An arginine stood out at the binding site, near the end of the last β-strand of the target, a universal stress protein from Myxococcota. Every structure and every effect on binding described here was predicted by computation, not measured.

Target sequence: MKKILVGLDASPRSQDVLDTAANLAKKTGGKLVLFRAVGIPLGLPPEAYAMSPDSLENLLEREAKEYLDKMAAGAPEGIIESVLVHAGTPWRSICAAGRELGVDLIVIGSHGYQGLDRLIGTTASKVVNHAECSVLVVRSHALAE

Starting minibinder, 63 residues: MRSEPNYIFMIYKYDENGDLVLLEEITEEVNEFDDELMDRVEEYAREKYGDKNVLVIMLSEKR

Backbone model:
């Protein structure tokens, strides 16, 4: 080992995902690649895309990268190999990144407490069923209750 | 020759130092992982251990 792909979103539960992956990397001598998929928001009119497509895409990717950089800065020194942002469907993008990078393990979260986080749980099922490597799914506990 | 997928669920609790303590390990042999299985294990963990600091981790090994 090895290379571990860590799928993160902006939810508070992503810290548990990162902490789990970081602990595993320390124990195995592995490195982490932090990953986030970004999607063009549903319902955007074509005019918004046509008006400033490069600016919108760059903004979304920059914000995602800034988030990943902040998460990486909190991780133990030396275990983060890189951060990676892709536009696309989350489960397809993380499976593709794992294949391209030749990772040994994908670490992801499941759905959270908010309604939209249910789609993240659906993403986890698809990653588990379609990944070509081992997958570790971290289900967040109920925070702030 | 039973090449059925095994899914290992590990139920942890954070201790006072922030370290994970394994409470229970459950192995399921099913054809395909789905969110309902994960939800059932989380609900089981919540009912049995009742703590807010409970973490469920599932491992799907590929070999």
């Amino acid at each position: 080992m090895k290379k571990i792909l860590v799928g993160l979103d902006a939810s508070p539960r992503s810290q548990d995902v990162l902490d789990t992956a970081a602990n595993l990397a320390k124990k195995t001598g592995g490195k982490l690649v932090l990953f986030r998929a970004v999607g063009i928001p549903l319902g955007l009119p074509p005019e918004a895309y046509a008006m400033s497509p490069d600016s919108l895409e760059n903004l979304l990717e920059r914000e995602a990268k800034e988030y990943l950089d902040k998460m990486a800065a909190g991780a133990p020194e030396g275990i983060i190999e890189s951060v990676l942002v892709h536009a696309g469907t989350p489960w397809r993008s993380i499976c593709a990144a794992g294949r391209e990078l030749g990772v040994d393990l994908i670490v992801i979260g499941s759905h959270g407490y908010q309604g939209l986080d249910r789609l993240i749980g659906t993403t986890a099922s698809k990653v588990v069923n379609h990944a070509e490597c081992s997958v570790l799914v971290v289900r967040s506990h109920a925070l702030a209750e | 020759m039973r090449s059925e997928p095994n899914y290992i669920f590990m139920i942890y609790k954070y201790d006072e130092n922030g370290d994970l303590v394994l409470l229970e390990e459950i192995t399921e042999e099913v054809n395909e992982f789905d969110d309902e299985l994960m939800d059932r294990v989380e609900e089981y963990a919540r009912e049995k251990y009742g703590d807010k600091n409970v973490l469920v981790i599932m491992l799907s090994e590929k070999r």

That arginine, target Arg139, met Met38, Asp39 and Glu42 on the binder's helix. Alongside, Val56, Met58 and Ser60 of the binder's third strand formed backbone hydrogen bonds with target Arg139, Val137 and Val135. All mutations were in the binder, and each design was built on and compared with the incumbent, the best design up to that point.

## Design 1

Arg46→Gln with Leu59→Phe strengthened predicted binding, and both were carried forward. On the helix, Arg46 had lacked a steady partner, whereas Gln46 brushed target His141. On the third strand, Leu59 had grazed target Val135, while Phe59 rested against target Ser134. The ring may have covered more surface, but neither mutation was tested alone.

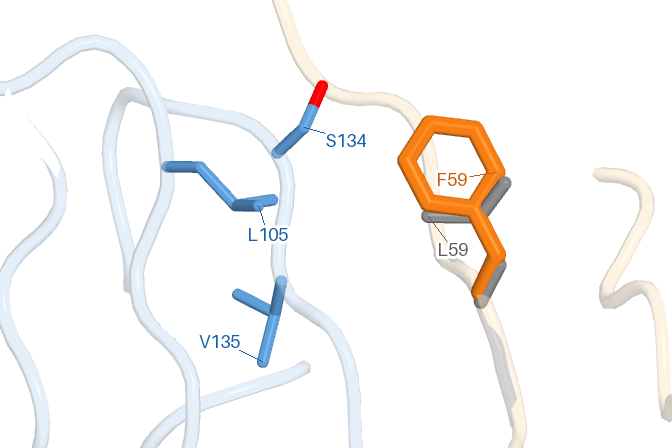
Leu59→Phe near target Leu105, Ser134 and Val135, with the old side chain gray, the new one orange and target residues blue. Each close-up shows one of several predicted models, with close polar atoms joined by dashes; the text goes by what most predictions agree on, which may be fewer bonds.

## Design 2

The helix mutations Asp35→Thr and Met38→Ile ranked far worse and were dropped. Asp35 had lain loosely beside target Thr122 and its neighbors, and Met38 had leaned on target Arg139. The variant could not be placed reliably, leaving its contacts unknown. Both replacements branch at the β-carbon, which may have strained the helix.

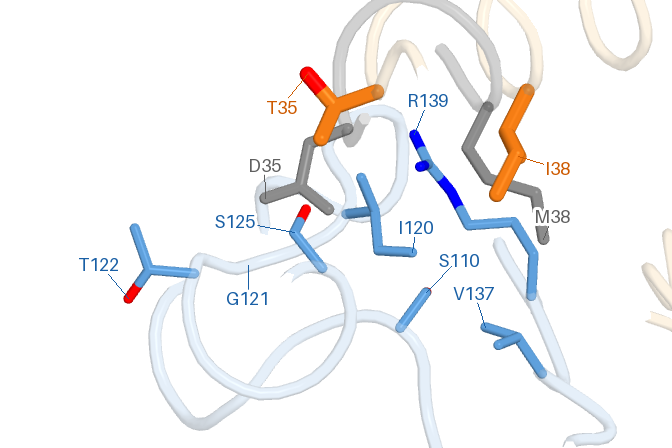
Asp35→Thr and Met38→Ile, with target residues including Thr122, Ser125 and Arg139.

## Design 3

With Met38→Glu and Val54→Asn, predicted binding was much weaker, and the incumbent stayed. Met38 had packed against target Arg139, while third-strand Val54 had skimmed target Arg139 through His141. No trustworthy complex emerged, so any explanation was tentative: making two nonpolar side chains polar may have cost more than an acid near the arginine could repay.

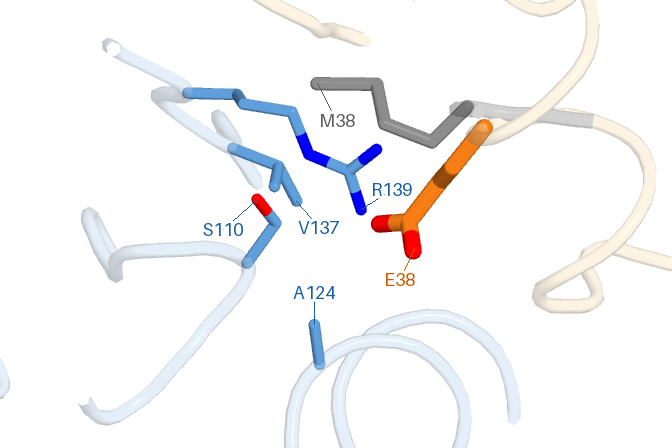
Met38→Glu laid onto the earlier design's pose, beside target Ser110, Ala124, Val137 and Arg139.

## Design 4

Tyr7→Trp plus Ser60→Phe was computed to be unfavorable and was not kept. First-strand position 7 contacted target Val128 with either ring. Phe60 retained the backbone bond to target Val135 and also reached target Val128. However, the binder's Glu32 lost its packing on target Asn129, Phe33 its backbone bond to that residue, and Glu42 its packing on target Arg139, suggesting that the added bulk displaced other contacts.

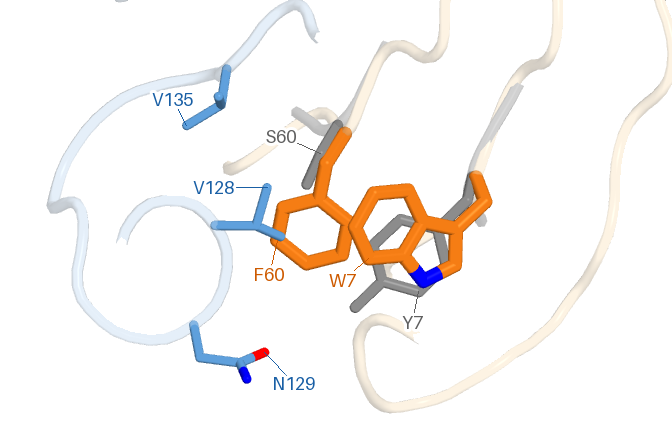
Ser60→Phe and Tyr7→Trp near target Val128, Asn129 and Val135.

## Design 5

Glu32→Arg and Ile57→Met left the ranking about the same, so neither was adopted. In a binder loop, Glu32 had hydrogen-bonded to target Asn129, which Arg32 only grazed. Third-strand Met57 kept isoleucine's contact with target Leu136 and added target Thr20. The loss and gain may have cancelled, or both may have mattered little.

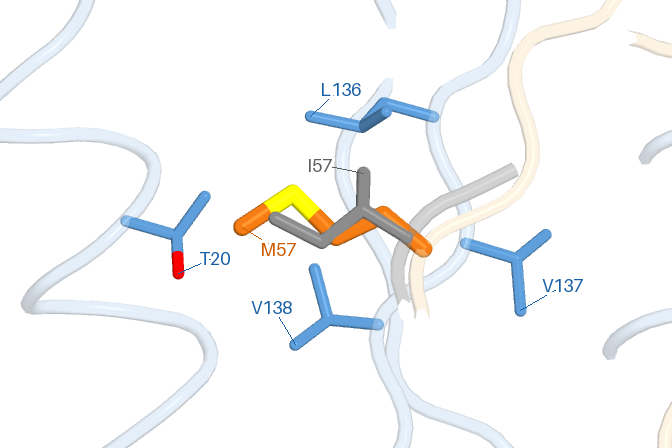
Ile57→Met among target Thr20, Leu136, Val137 and Val138.

## Design 6

After Asp39→Glu and Lys62→Asn, the modelled interface deteriorated, and both were discarded. The longer acid formed its salt bridge with target Arg118 instead of target Arg139. Near the binder's C-terminus, Lys62 had lain against target Glu132 and Cys133; Asn62 kept the latter contact and made hydrogen bonds with target Glu132 and Ser134. Those extra bonds apparently did not offset what was lost.

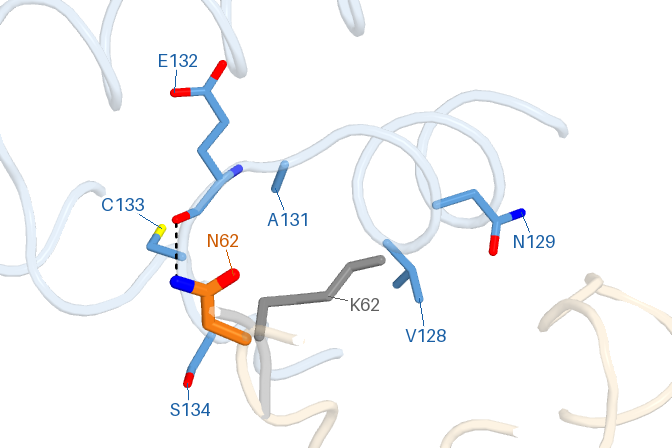
Lys62→Asn, with target residues including Glu132, Cys133 and Ser134.

## Design 7

Tyr14→Arg with Met38→Tyr ranked worse than the incumbent, which remained. On the first strand, Arg14 replaced tyrosine's hydrogen bond to target Asp16 with a salt bridge. Where Met38 had contacted target Arg139, Tyr38 packed against both target Val137 and Arg139 and hydrogen-bonded to their backbones. These seemingly richer contacts did not explain the decline.

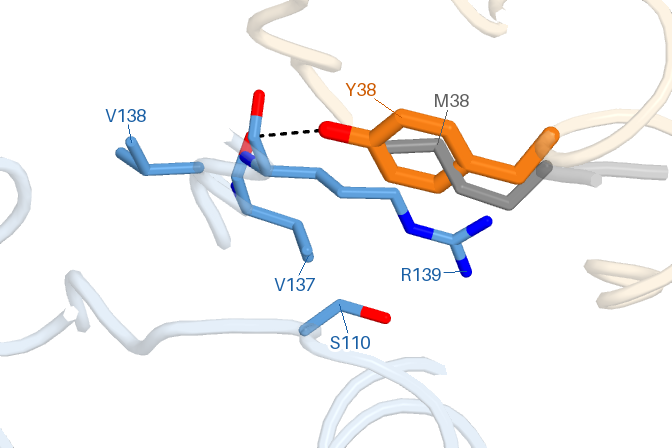
Met38→Tyr beside target Ser110, Val137, Val138 and Arg139.

## Design 8

Asp34→Glu and Asp39→Glu together were expected to hurt binding and were set aside. Loop position 34 hardly touched target Ser125 with either acid, but Glu39 gave up the salt bridge to target Arg139 for a glancing contact. Both designs with Glu39 had thus lost this bridge, suggesting that side-chain length mattered here as well as charge.

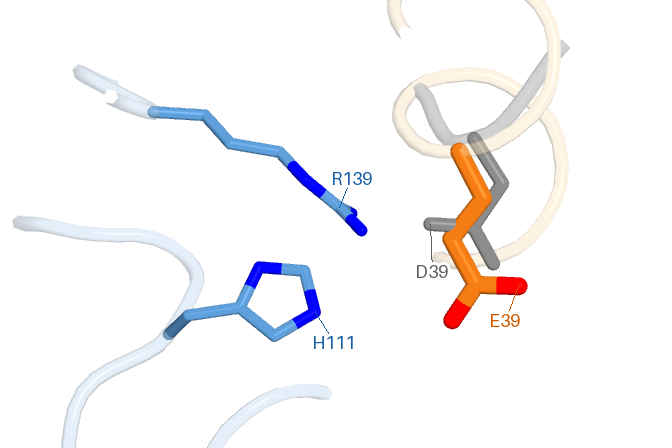
Asp39→Glu near target His111 and Arg139.

## Design 9

Leu55→Ile and Glu61→Leu weakened predicted binding, leaving the incumbent in place. Third-strand Leu55 had nestled against target Val138 and Ser140, whereas Ile55 merely skimmed target Val138 and Arg139. Loop position 61 stayed in faint contact with target Ser134, and the binder's Phe59 gained target Leu136. Either looser packing at 55 or the lost charge at 61 could have been responsible.

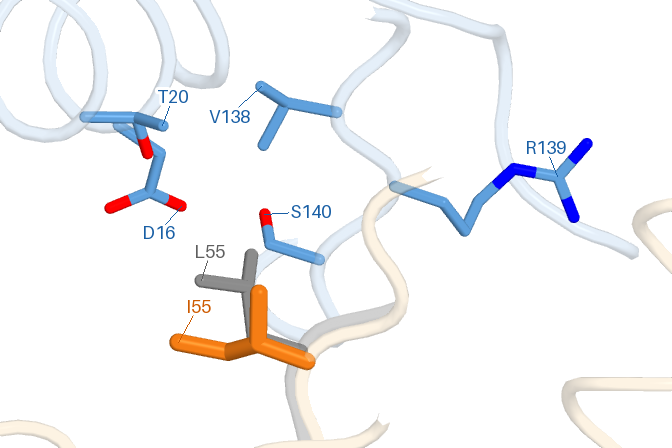
Leu55→Ile, with target residues including Val138, Arg139 and Ser140.

## Design 10

With Glu28→Ile and Glu42→Asp, the modelled interface improved, and this design became the incumbent. Second-strand position 28 had no lasting target contact before or after. Asp42 preserved glutamate's salt bridge to target Arg139, its hydrogen bond to target His141 and its packing on both. The contacts therefore offered no explanation, although a shorter acid has less flexibility to lose and isoleucine generally suits strands.

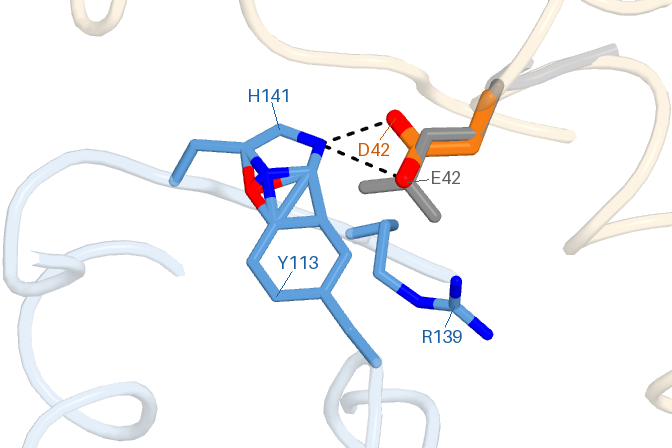
Glu42→Asp beside target Tyr113, Arg139 and His141.

## Design 11

Tyr14→Leu plus Glu61→Asp ranked worse and was rejected. Leu14, lacking a hydroxyl, lost the hydrogen bond to target Asp16 and found no stable substitute. Asp61 turned a faint contact with target Ser134 into a hydrogen bond, while the binder's Phe59 reached target Leu105 and its Lys62 bonded to the backbone of target Ala131. Losing the tyrosine may have outweighed these gains.

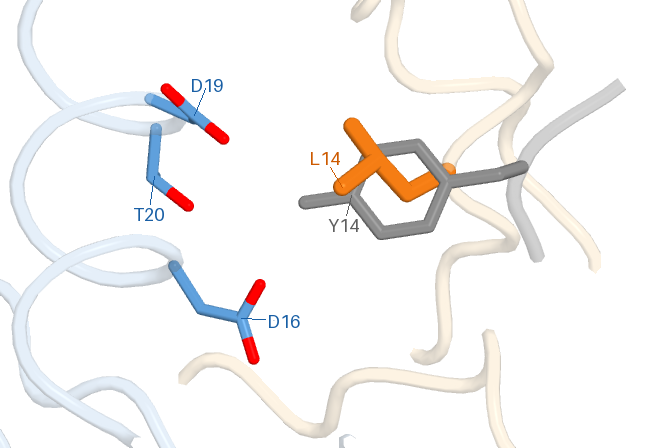
Tyr14→Leu near target Asp16, Asp19 and Thr20.

## Design 12

Asp51→Pro and Val54→Leu were computed to be favorable together, and both joined the incumbent. In the loop before the third strand, Pro51 brushed target His141, where Asp51 had held no steady contact. Leu54 packed against that histidine and formed a backbone hydrogen bond with it, replacing valine's marginal touch. The pair plausibly helped by extending the strand pairing.

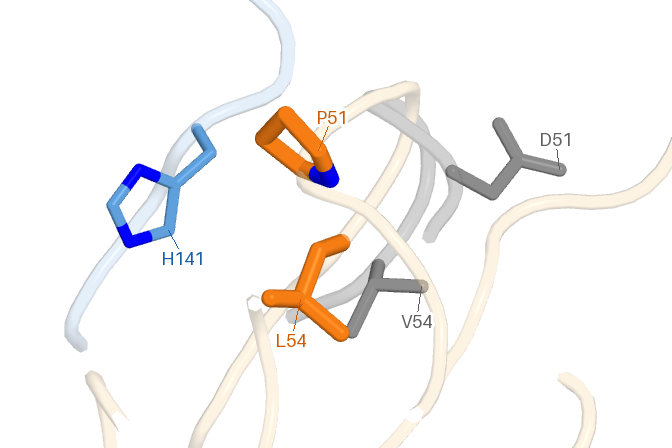
Val54→Leu and Asp51→Pro beside target His141.

## Design 13

Ile57→Gln with Ser60→Tyr made predicted binding far weaker, and neither was retained. Gln57 lay against target Leu136 as isoleucine had. Tyr60 kept the backbone bond to target Val135 and added packing against target Val128. As with Phe60 earlier, a ring may have been too large for the space serine occupied.

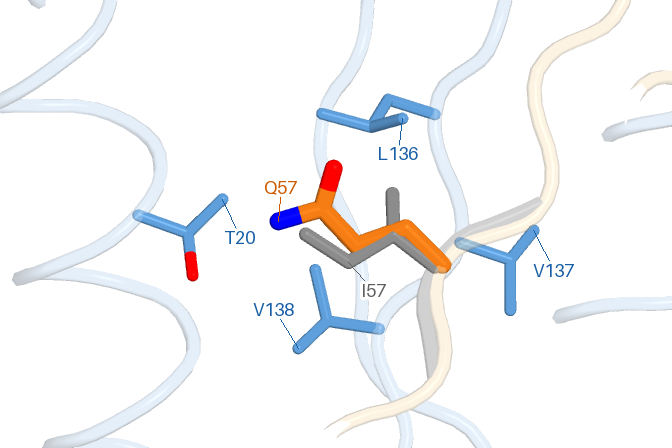
Ile57→Gln among target Thr20, Leu136, Val137 and Val138.

## Design 14

Met38→Phe and Ile57→Gln ranked about level with the incumbent and were not adopted. Phe38 kept methionine's contact with target Arg139 and added target Ser110 and Val137, while Gln57 still met target Leu136. Elsewhere in the binder, Tyr7 gained packing on target Val128 and Leu55 lost it on target Ser140. This apparent tolerance of Gln57 pointed to Tyr60 as the likelier liability in the previous design.

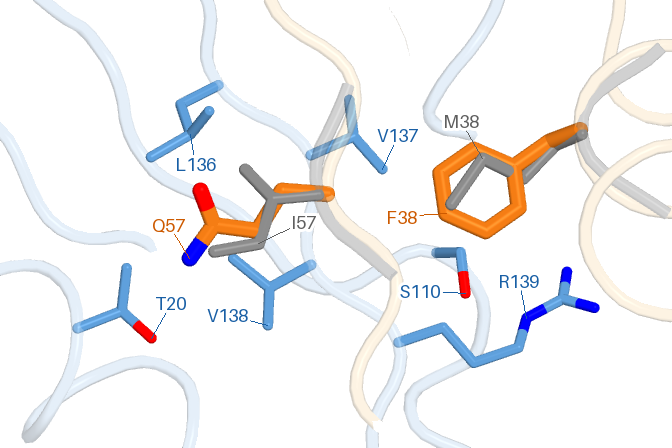
Met38→Phe and Ile57→Gln, with target residues including Ser110, Leu136, Val137 and Arg139.

## Design 15

Under Glu43→Arg and Ile57→Gln, predicted binding was essentially unchanged, and the incumbent held. Helix position 43 made no persistent target contact with either charge, and position 57 stayed on target Leu136. The binder's Asp35 and Asp39 gained packing against target Tyr113 without evident benefit.

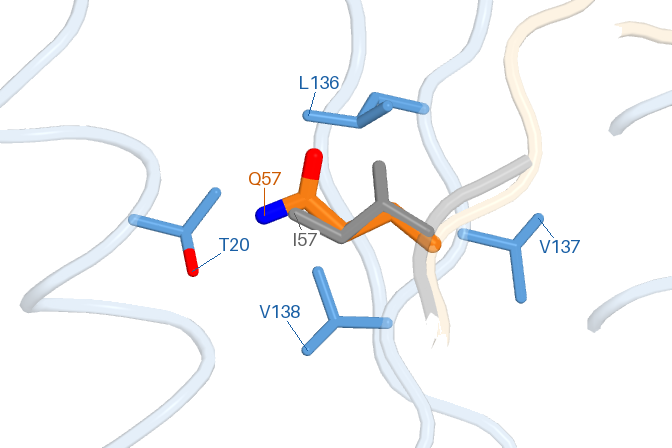
Ile57→Gln near target Thr20 and Leu136 through Val138.

## Design 16

Leu55→Ser plus Ile57→Gln was computed to be roughly neutral and was not carried forward. Ser55 only grazed target Val138 through Ser140, where leucine had packed. Position 57 shifted from target Leu136 to Val138, perhaps compensating, and the binder's Glu32 gained packing on target Asn129. Leucine's contacts thus seemed dispensable here, casting more suspicion on Glu61→Leu in design 9.

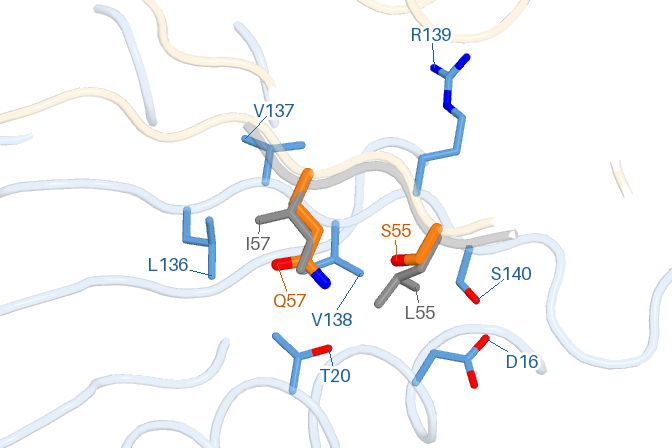
Leu55→Ser and Ile57→Gln, with target residues including Leu136, Val138 and Ser140.

## Design 17

With Tyr7→Asn and Asp42→Phe, the modelled interface deteriorated, so both were dropped. Asn7 lost tyrosine's light contact with target Val128 and Asn129. Phe42 lay along target Arg139 through His141 but could make neither aspartate's salt bridge nor its hydrogen bond. The binder's Leu54 also stopped packing on target His141. New contacts from binder Phe33, Met38 and Gln46 apparently could not make up the difference.

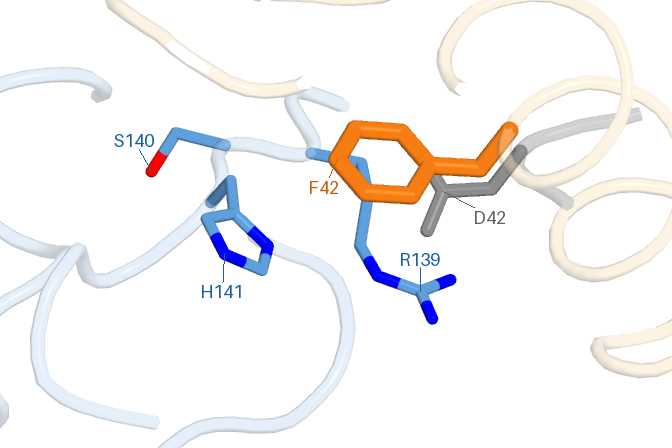
Asp42→Phe beside target Arg139, Ser140 and His141.

## Design 18

Tyr14→Phe and Glu61→Arg ranked far worse, and the incumbent stood. Without the hydroxyl, Phe14 lost the hydrogen bond to target Asp16 and only brushed target Thr20. Arg61 exchanged a faint contact with target Ser134 for a hydrogen bond to the backbone of target Asn129. The missing hydroxyl, the reversed charge or both may have unsettled the complex.

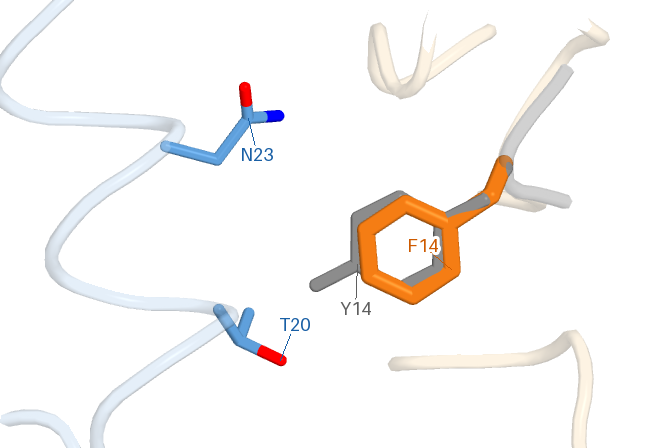
Tyr14→Phe near target Thr20 and Asn23, with the old binder laid onto the new pose.

## What the predictions favored

Design 12 was the overall best, ranking far better than the start with a confidently predicted interface. It carried Glu28→Ile, Glu42→Asp, Arg46→Gln, Asp51→Pro, Val54→Leu and Leu59→Phe, which had arrived in pairs and could not be credited individually.

Final sequence: MRSEPNYIFMIYKYDENGDLVLLEEITIEVNEFDDELMDRVDEYAQEKYGPKNLLVIMFSEKR

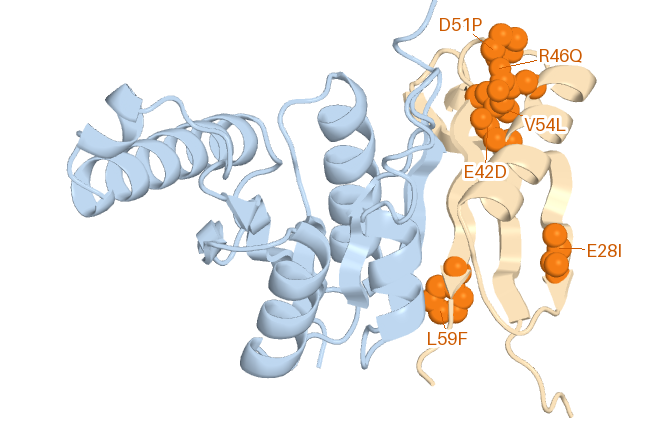
The final complex, with the target pale blue, the binder pale orange and side chains that differ from the start as orange spheres.

The predictions favored a binder strand whose positions 54, 56, 58 and 60 paired through the backbone with target His141, Arg139, Val137 and Val135. Nonpolar side chains reinforced it: Leu54 on target His141, Met58 on target Val128 and Val137, and Phe59 on target Ser134. From the binder's helix, short acids at 39 and 42 bridged to target Arg139, beside a nonpolar methionine at 38, where phenylalanine also appeared acceptable. On the flanks, Tyr14 bonded to target Asp16 and Asp35 to target Thr122, while Phe33 covered target Ser125 and Val128.

Binder positions 32, 43 and 57 appeared tolerant, as did 55 toward serine. The predictions disfavored designs with an aromatic ring at 60, glutamate at 39, phenylalanine at 42, or isoleucine, glutamate or tyrosine at 38, and every design that replaced Tyr14 or Glu61, although a second mutation always accompanied these changes. Added contacts alone did not reliably strengthen predicted binding.